# Recognizing a Strand and a Helix on the Antitoxin HicB

A site that combines exposed backbone, nonpolar side chains and acidic groups asks a partner to shield some atoms from water while leaving the others hydrogen-bonded. The antitoxin HicB of Rothia dentocariosa posed this problem to a nanobody, across a strand, a loop and one face of a helix.

Target sequence: MSIPREELYTYRVEWSEEDQEFVGTVAEFPSLSCLADSSLDALSGIQQVVLQAIGILGEEGKPVPEPYRLRQEPPTHSQDRFFGW

Starting nanobody: QVQLVESGGGLVQAGDSLRLSCAASGRTSSIRLMGWFRQALGKEREFVAVIRWSDGSTYYTDSVKGRFTISRDNAKNTVYLQMNSLKPEDTAVYYCARTNKNIGPFYAYEPFYDYWGQGTQVTVSS

Modelled complex:
Amino acid sequence: MSIPREELYTYRVEWSEEDQEFVGTVAEFPSLSCLADSSLDALSGIQQVVLQAIGILGEEGKPVPEPYRLRQEPPTHSQDRFFGW
Amino acid sequence: QVQLVESGGGLVQAGDSLRLSCAASGRTSSIRLMGWFRQALGKEREFVAVIRWSDGSTYYTDSVKGRFTISRDNAKNTVYLQMNSLKPEDTAVYYCARTNKNIGPFYAYEPFYDYWGQGTQVTVSS
Repeated sequence: MSIPREELYTYRVEWSEEDQEFVGTVAEFPSLSCLADSSLDALSGIQQVVLQAIGILGEEGKPVPEPYRLRQEPPTHSQDRFFGW
Repeated sequence: QVQLVESGGGLVQAGDSLRLSCAASGRTSSIRLMGWFRQALGKEREFVAVIRWSDGSTYYTDSVKGRFTISRDNAKNTVYLQMNSLKPEDTAVYYCARTNKNIGPFYAYEPFYDYWGQGTQVTVSS
């Protein structure tokens, strides 16, 4: 199974008033985050964490979460198939 | 500047207890995980224990579960490692480490830890 590129995951950067720093997060790995003193560094930091994490999982033969943007969303009911064409 | 200062190492006999301390200074509001690694002579450094700063959750390597307890004092930005029932195979240099990242379940991966202490020697004689 190929390891997804880390850029394809769903990242968010927010200011934390409590920490007085930016927090980078990733939706597909809810336990991962990175603090930094700029939004660019927080984004770069969390992307590096994800890059290393998916590498570790791949080496260990463990499942790597698929990025949400690559998942085929299942139909919620049959009407959705009409709109998908 | 960020510093980690370890103390409490020493020479003890098998079965004894020992308590390590590590005090953090600098950028302490960003601490997410803080804990301990160890390196025996001629071996790679290995994860021992870590505590999550937000809620006090703890994680241990299998060989120390039930014998070692990690704890923290948030007001002092200090982590402790209570080591009970020590065995000769626990002999190592113990390093304090901290990160500004939440990295579960990858607690044992050294590159995720941003700052390291100088190490304190623990020697357990049989």

All structures and binding outcomes here were computed predictions, untested by experiment. Residues are numbered sequentially along each chain, without an antibody numbering scheme. A script made each candidate by mutating the best design so far, called the template.

## 1. G104R

The nanobody's Gly104, in the CDR3 loop, hydrogen-bonded through its backbone to target Ser31. With G104R, predicted affinity sank below the template's. No reliable binding geometry emerged; arginine may have been too bulky for this spot.

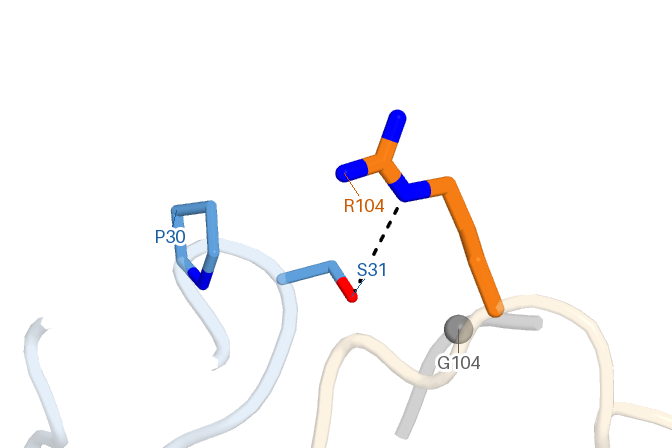
G104R near target Pro30 and Ser31, with the old side chain gray, the new one orange and target residues blue. Throughout, dashed lines are the polar contacts of just the one model drawn; the text goes by what most predictions agree on, which may be fewer bonds.

## 2. N102Y/F106L

In CDR3, Asn102 touched target Leu32 and bonded to Ser33 through both backbone and side chain, while Phe106 lay against target Leu32, Ala53, Ile56 and Leu57. The N102Y/F106L candidate was a weaker predicted binder than the template. Its placement was uncertain, and losing either the amide or the broad ring could have been responsible.

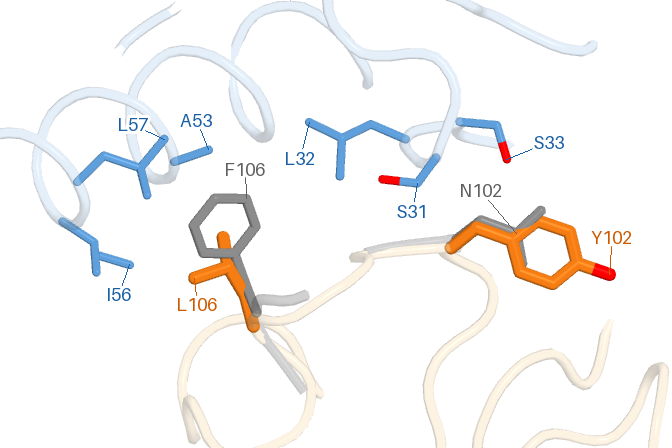
N102Y/F106L with target Leu32, Ser33, Ala53, Ile56 and Leu57.

## 3. S30P/F106D

Ser30 in CDR1 grazed target Glu21 and Leu35, and the nanobody's Phe106 covered the nonpolar patch between HicB's loop and helix. S30P/F106D counted as a heavy loss for predicted binding, with no dependable pose. Burying a carboxylate among hydrocarbons was a likely penalty, although the proline may have contributed.

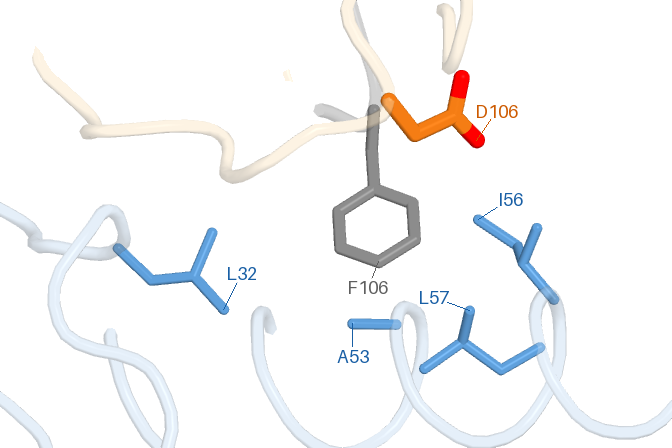
F106D, laid onto the template's pose, with target Leu32, Ala53, Ile56 and Leu57.

## 4. F106P/F112L

These mutations replaced two CDR3 rings: Phe106 on the nonpolar patch and Phe112 against target Val49 and Gln52. Predicted affinity fell far below the template's. The complex could not be modelled with confidence, but smaller side chains presumably covered less of the helix, and proline may have distorted the loop.

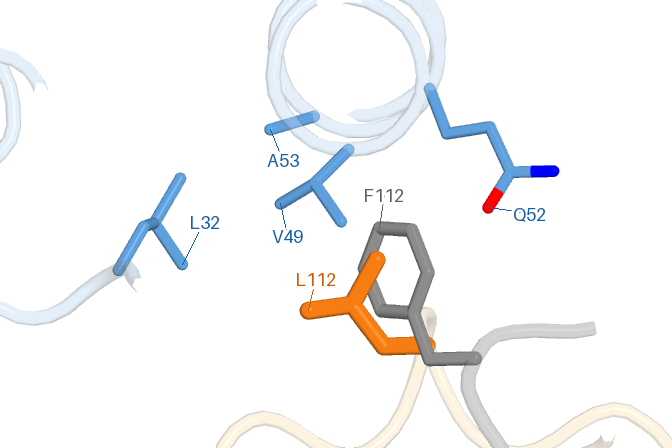
F112L with target Leu32, Val49, Gln52 and Ala53.

## 5. G104P/P111G

In CDR3, Gly104 bonded to target Ser31, and Pro111 only brushed target Gln52. G104P/P111G was predicted to be a far stronger binder and became the template.

Pro104 kept the backbone bond and also rested against Ser31. Elsewhere, the nanobody's Arg27 gained a salt bridge to target Asp37, and its Tyr109 a hydrogen bond to target Glu60. Proline restricts a backbone and glycine frees it, so the pair may have let the loop settle into a better shape. Neither mutation could be credited alone.

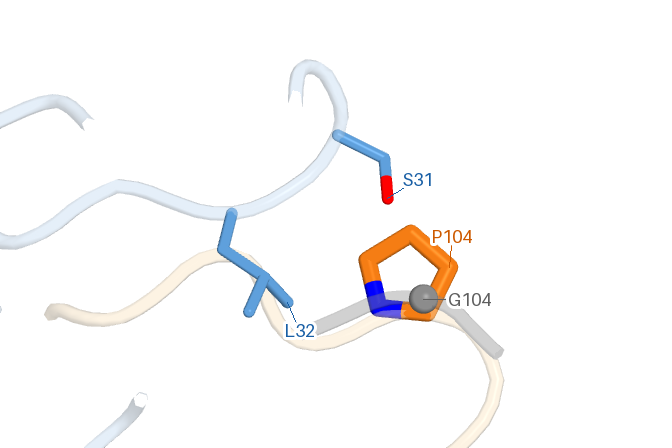
G104P with target Ser31 and Leu32.

## 6. K101Y/P104G

Lys101 of CDR3 lay against target Cys34 and Val49, and the new Pro104 against target Ser31. K101Y/P104G was a major setback for predicted binding. Tyr101 kept lysine's partners, but Gly104 only skimmed the target loop, and the nanobody's Asn100 lost its bonds to the backbone of target Leu35. Added bulk or flexibility may have disturbed that pairing.

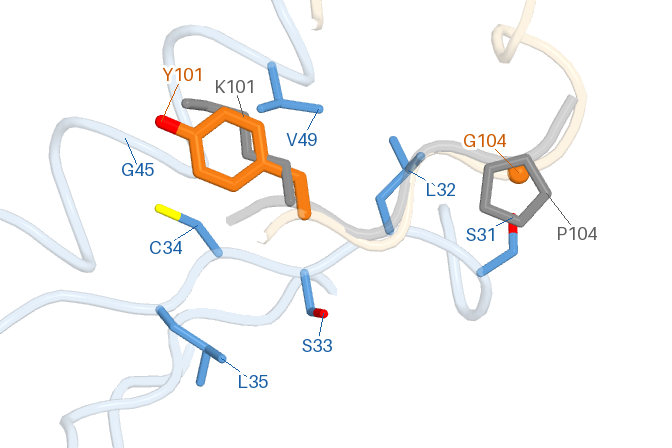
K101Y/P104G with target Ser31, Leu32, Cys34, Leu35 and Val49.

## 7. R32K/N100H

Arg32 in CDR1 formed a salt bridge with target Asp19 and touched Leu35, whose backbone bonded to Asn100 of CDR3. With R32K/N100H, computed affinity dropped far below the template's.

Lys32 preserved arginine's contacts, whereas His100 kept the backbone pairing but lacked the side-chain bond. The nanobody's Arg27 lost target Asp37, and its Ser30 gained a bond to target Glu21. The missing amide was a plausible, unproven cause.

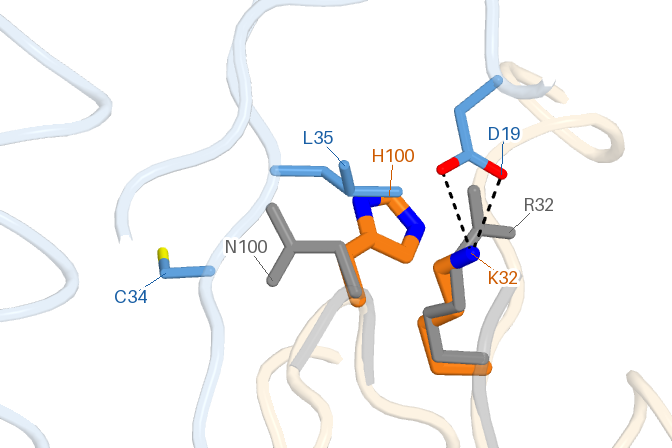
R32K/N100H with target Asp19, Cys34 and Leu35.

## 8. S30N/K101V

The nanobody's Ser30 lightly touched target Glu21 and Leu35, while its Lys101 reached target Cys34 and Val49. S30N/K101V was modelled as a far weaker binder than the template. No trustworthy pose resulted; short, branched valine perhaps could not match lysine's reach, though Asn30 could have shared the blame.

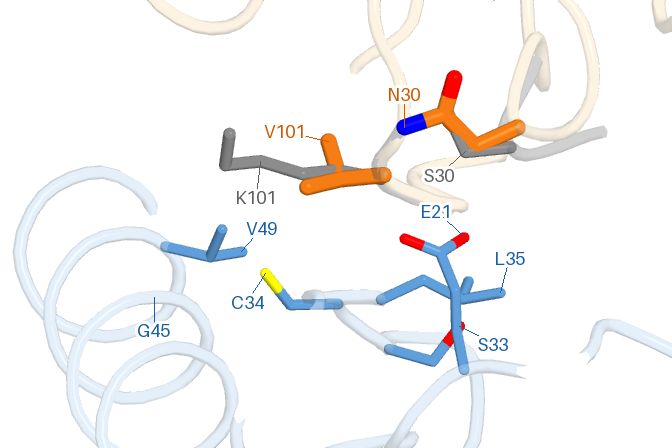
S30N/K101V with target Glu21, Cys34, Leu35 and Val49.

## 9. N100H/N102G

Asn100 and Asn102 of CDR3 hydrogen-bonded to target Leu35 and Ser33, respectively. N100H/N102G ranked as a severe loss for predicted binding. The new contacts were uncertain, but removing both amides probably undermined the pairing along HicB's backbone.

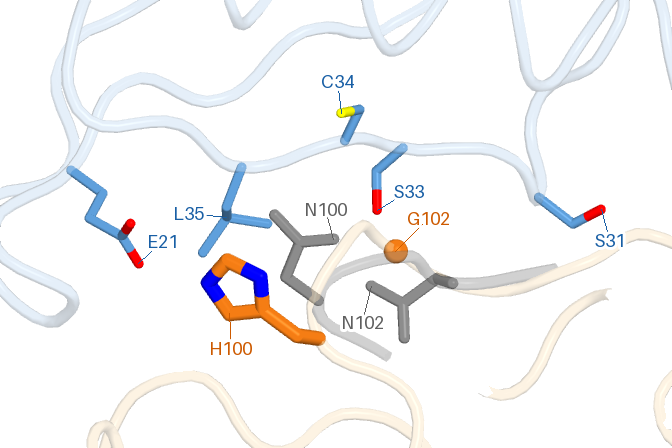
N100H/N102G with target Ser33, Cys34 and Leu35.

## 10. F112L

In this template, Phe112 touched target Val49, Gln52 and Ile56. With F112L alone, expected affinity fell below the template's. Leu112 kept Val49 and Gln52 but missed Ile56. New contacts from the nanobody's Asn100 to target Leu35 and its Ile103 to target Val49 apparently did not make up for the ring's breadth.

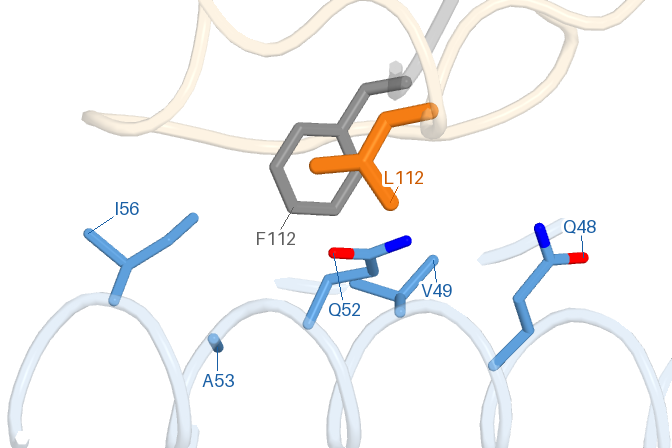
F112L with target Val49, Gln52 and Ile56.

## 11. R27L/Y109Q

Arg27 in CDR1 paired with target Glu21 and Asp37; Tyr109 in CDR3 touched target Ile56 and bonded to Glu60. R27L/Y109Q was a weaker predicted binder than the template.

Leu27 made no lasting contact, and Gln109 kept only Ile56. The nanobody's Ser30 gained bonds to target Glu21, and its Asn102 side chain switched from target Ser33 to Ser31. The polar contacts lost at either mutated position may have outweighed these adjustments.

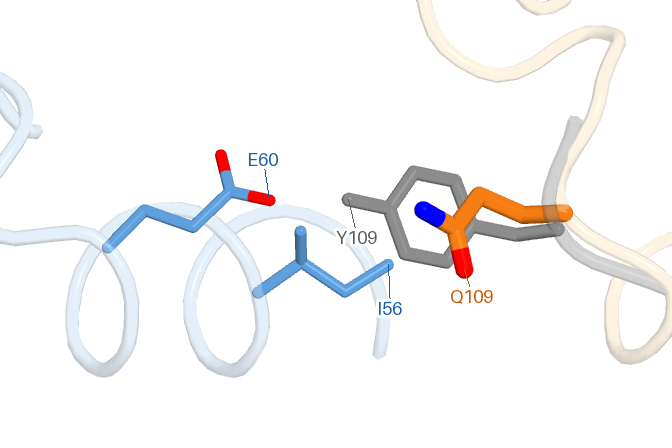
Y109Q with target Ile56 and Glu60.

## 12. I103E

Ile103 of CDR3 made only glancing contact with target Ser31, Leu32 and Val49. I103E amounted to a large loss for predicted binding and left the pose unresolved. A charge was probably costly in these largely nonpolar surroundings.

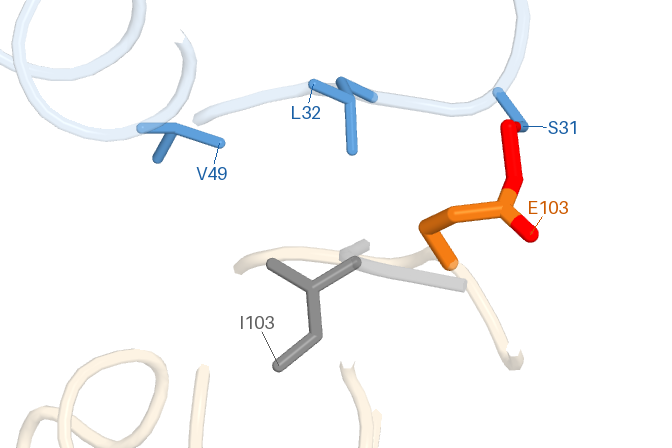
I103E with target Ser31, Leu32 and Val49.

## 13. G111H/F112S

The nanobody's Gly111 brushed target Gln52, and its Phe112 spanned the target helix. With G111H/F112S, predicted affinity sank far below the template's, and no convincing complex emerged. Serine offered little nonpolar surface, and histidine may have restricted a turn that glycine allowed.

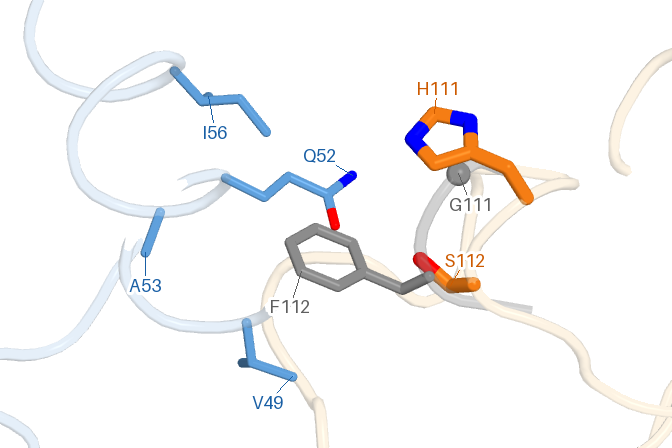
G111H/F112S with target Val49, Gln52, Ala53 and Ile56.

## 14. P104Y

Pro104 of CDR3 both bonded to and rested on target Ser31. P104Y was computed to be a much weaker binder than the template. Tyr104 retained the backbone bond without the packing, and the nanobody's Arg27 lost target Asp37. This single mutation suggested that proline's compactness or rigidity mattered.

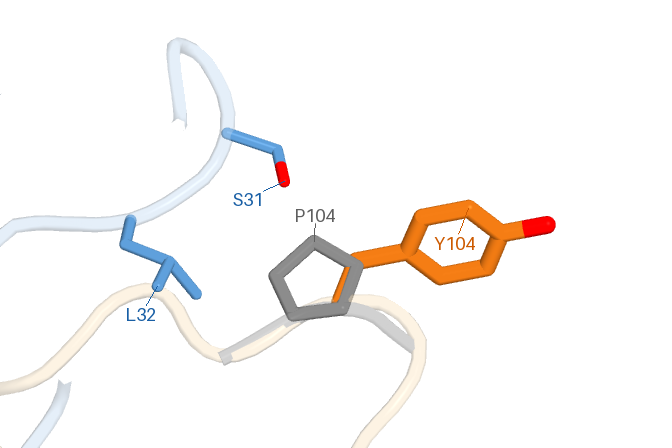
P104Y with target Ser31 and Leu32.

## 15. F112D

This mutation replaced the CDR3 ring lying on target Val49, Gln52 and Ile56. F112D was a heavy loss for predicted binding, with no reliable placement. Aspartate cost more than leucine had, probably because it added charge while removing more nonpolar surface.

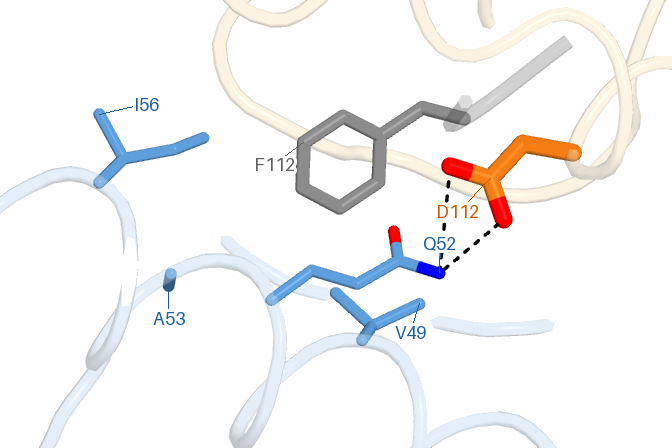
F112D with target Val49, Gln52, Ala53 and Ile56.

## 16. K101N

The nanobody's Lys101 touched target Cys34 and Val49 without forming a salt bridge. With K101N, modelled affinity fell far below the template's.

Asn101 reached only Cys34. The nanobody's Asn100 lost its bonds to target Leu35 and its Arg27 lost target Asp37, although its Ser30 bonded to target Glu21. Lysine's long hydrocarbon stem seemed to brace the neighboring backbone pairing.

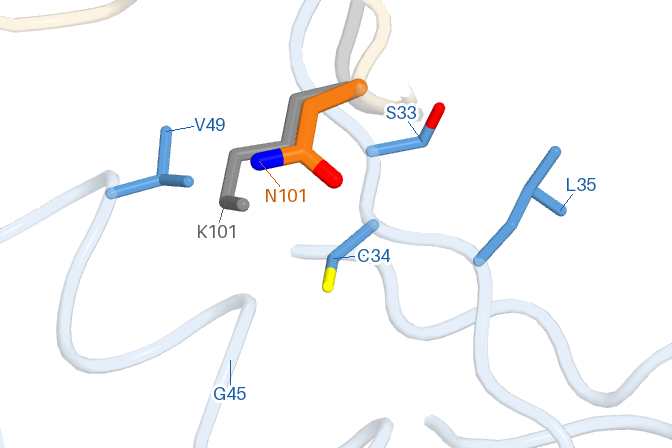
K101N with target Cys34, Leu35 and Val49.

## 17. T99S

Thr99, near the base of CDR3, had no persistent contact with HicB. T99S was a far weaker predicted binder than the template. Ser99 also stayed clear, and the nanobody's Ile103 gained contact with target Leu32. The contacts did not explain the result; threonine's methyl group may have supported the loop internally.

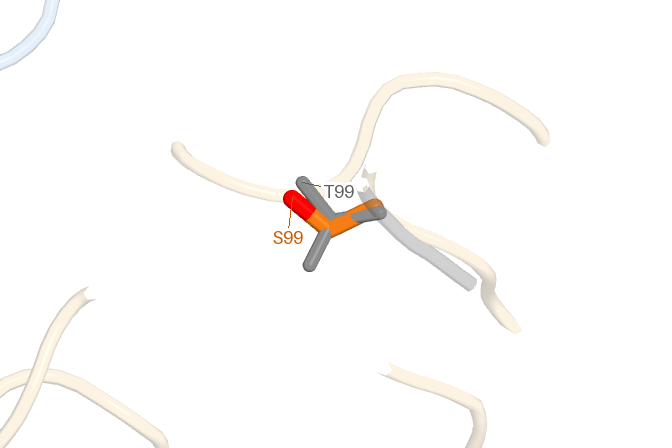
T99S, with no target residue close enough to be drawn.

## 18. R32V

Arg32 of CDR1 paired with target Asp19 and leaned on Leu35. R32V counted as a win for predicted binding and became the template.

Val32 kept Leu35 and gave up the salt bridge. The nanobody's Ser30 gained a bond to target Glu21, and its Asn102 side chain moved from target Ser33 to the backbone of Ser31. Exposed salt bridges often contribute little, so valine may have supplied the useful packing with less flexibility to lose.

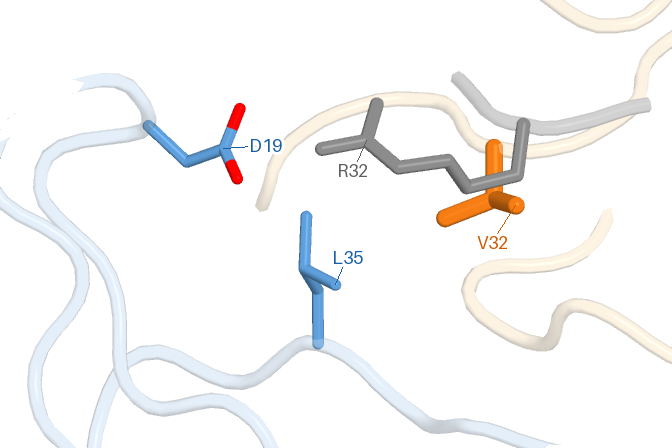
R32V with target Asp19 and Leu35.

## 19. Y109F/F112Y

These CDR3 mutations removed a hydroxyl from Tyr109, which met target Ile56 and Glu60, and added one to Phe112, which covered target Val49, Gln52 and Ile56. Predicted affinity dropped far below the template's.

Phe109 touched Gln52 and Ile56 but lost the Glu60 bond. Tyr112 kept Val49 and Gln52 and bonded to the target backbone at Val49 and Ala53, but lost Ile56. Either the missing bond or the cost of burying a hydroxyl could have been responsible.

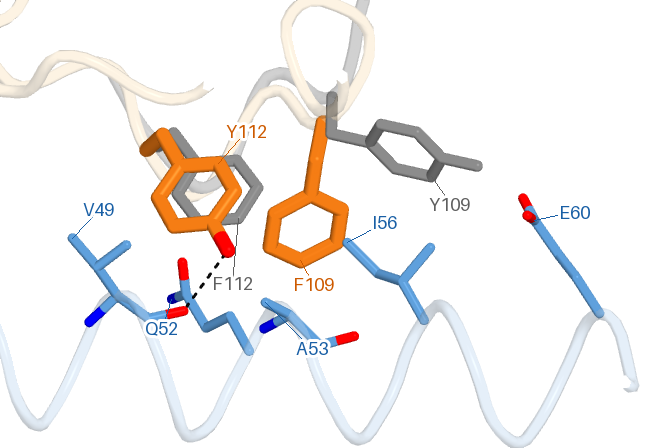
Y109F/F112Y with target Val49, Gln52, Ala53, Ile56 and Glu60.

## What the site favored

The best design carried R32V/G104P/P111G. Its interface was modelled confidently, and it was predicted to bind far better than the starting nanobody.

Final sequence: QVQLVESGGGLVQAGDSLRLSCAASGRTSSIVLMGWFRQALGKEREFVAVIRWSDGSTYYTDSVKGRFTISRDNAKNTVYLQMNSLKPEDTAVYYCARTNKNIPPFYAYEGFYDYWGQGTQVTVSS

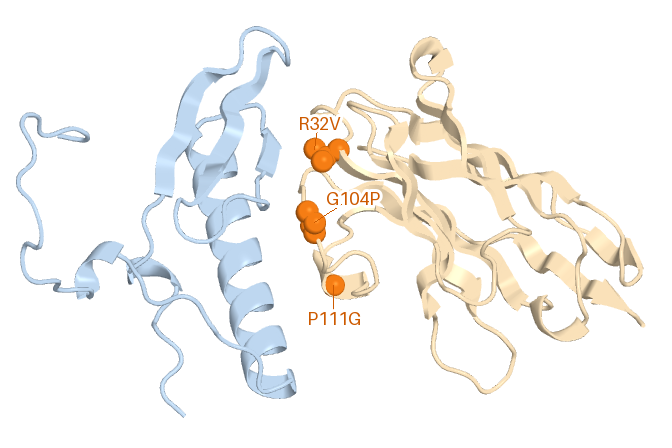
The final complex, with HicB pale blue, the nanobody pale orange and side chains changed from the start as orange spheres.

The predictions favored a CDR3 that paired with HicB's backbone and covered its helix. The pairing used the nanobody's Asn100 and Asn102 opposite target Leu35 and Ser33, with the long Lys101 between them reaching target Cys34 and Val49. The cover was aromatic: Phe106 over target Leu32, Ala53, Ile56 and Leu57; Phe112 over target Val49, Gln52 and Ile56; and Tyr109 offering a hydroxyl to target Glu60. Evidence for binder positions 100, 102, 106 and 109 came only from paired mutations.

Around that core, the predictions preferred a binder with Pro104 alongside Gly111, threonine at 99 and nonpolar Ile103. In CDR1, they favored compact Val32 against target Leu35, with Ser30 bonding to target Glu21. They disfavored carboxylates near the nonpolar patch, smaller replacements for the aromatic rings, a shorter side chain at 101 and bulky residues at 104.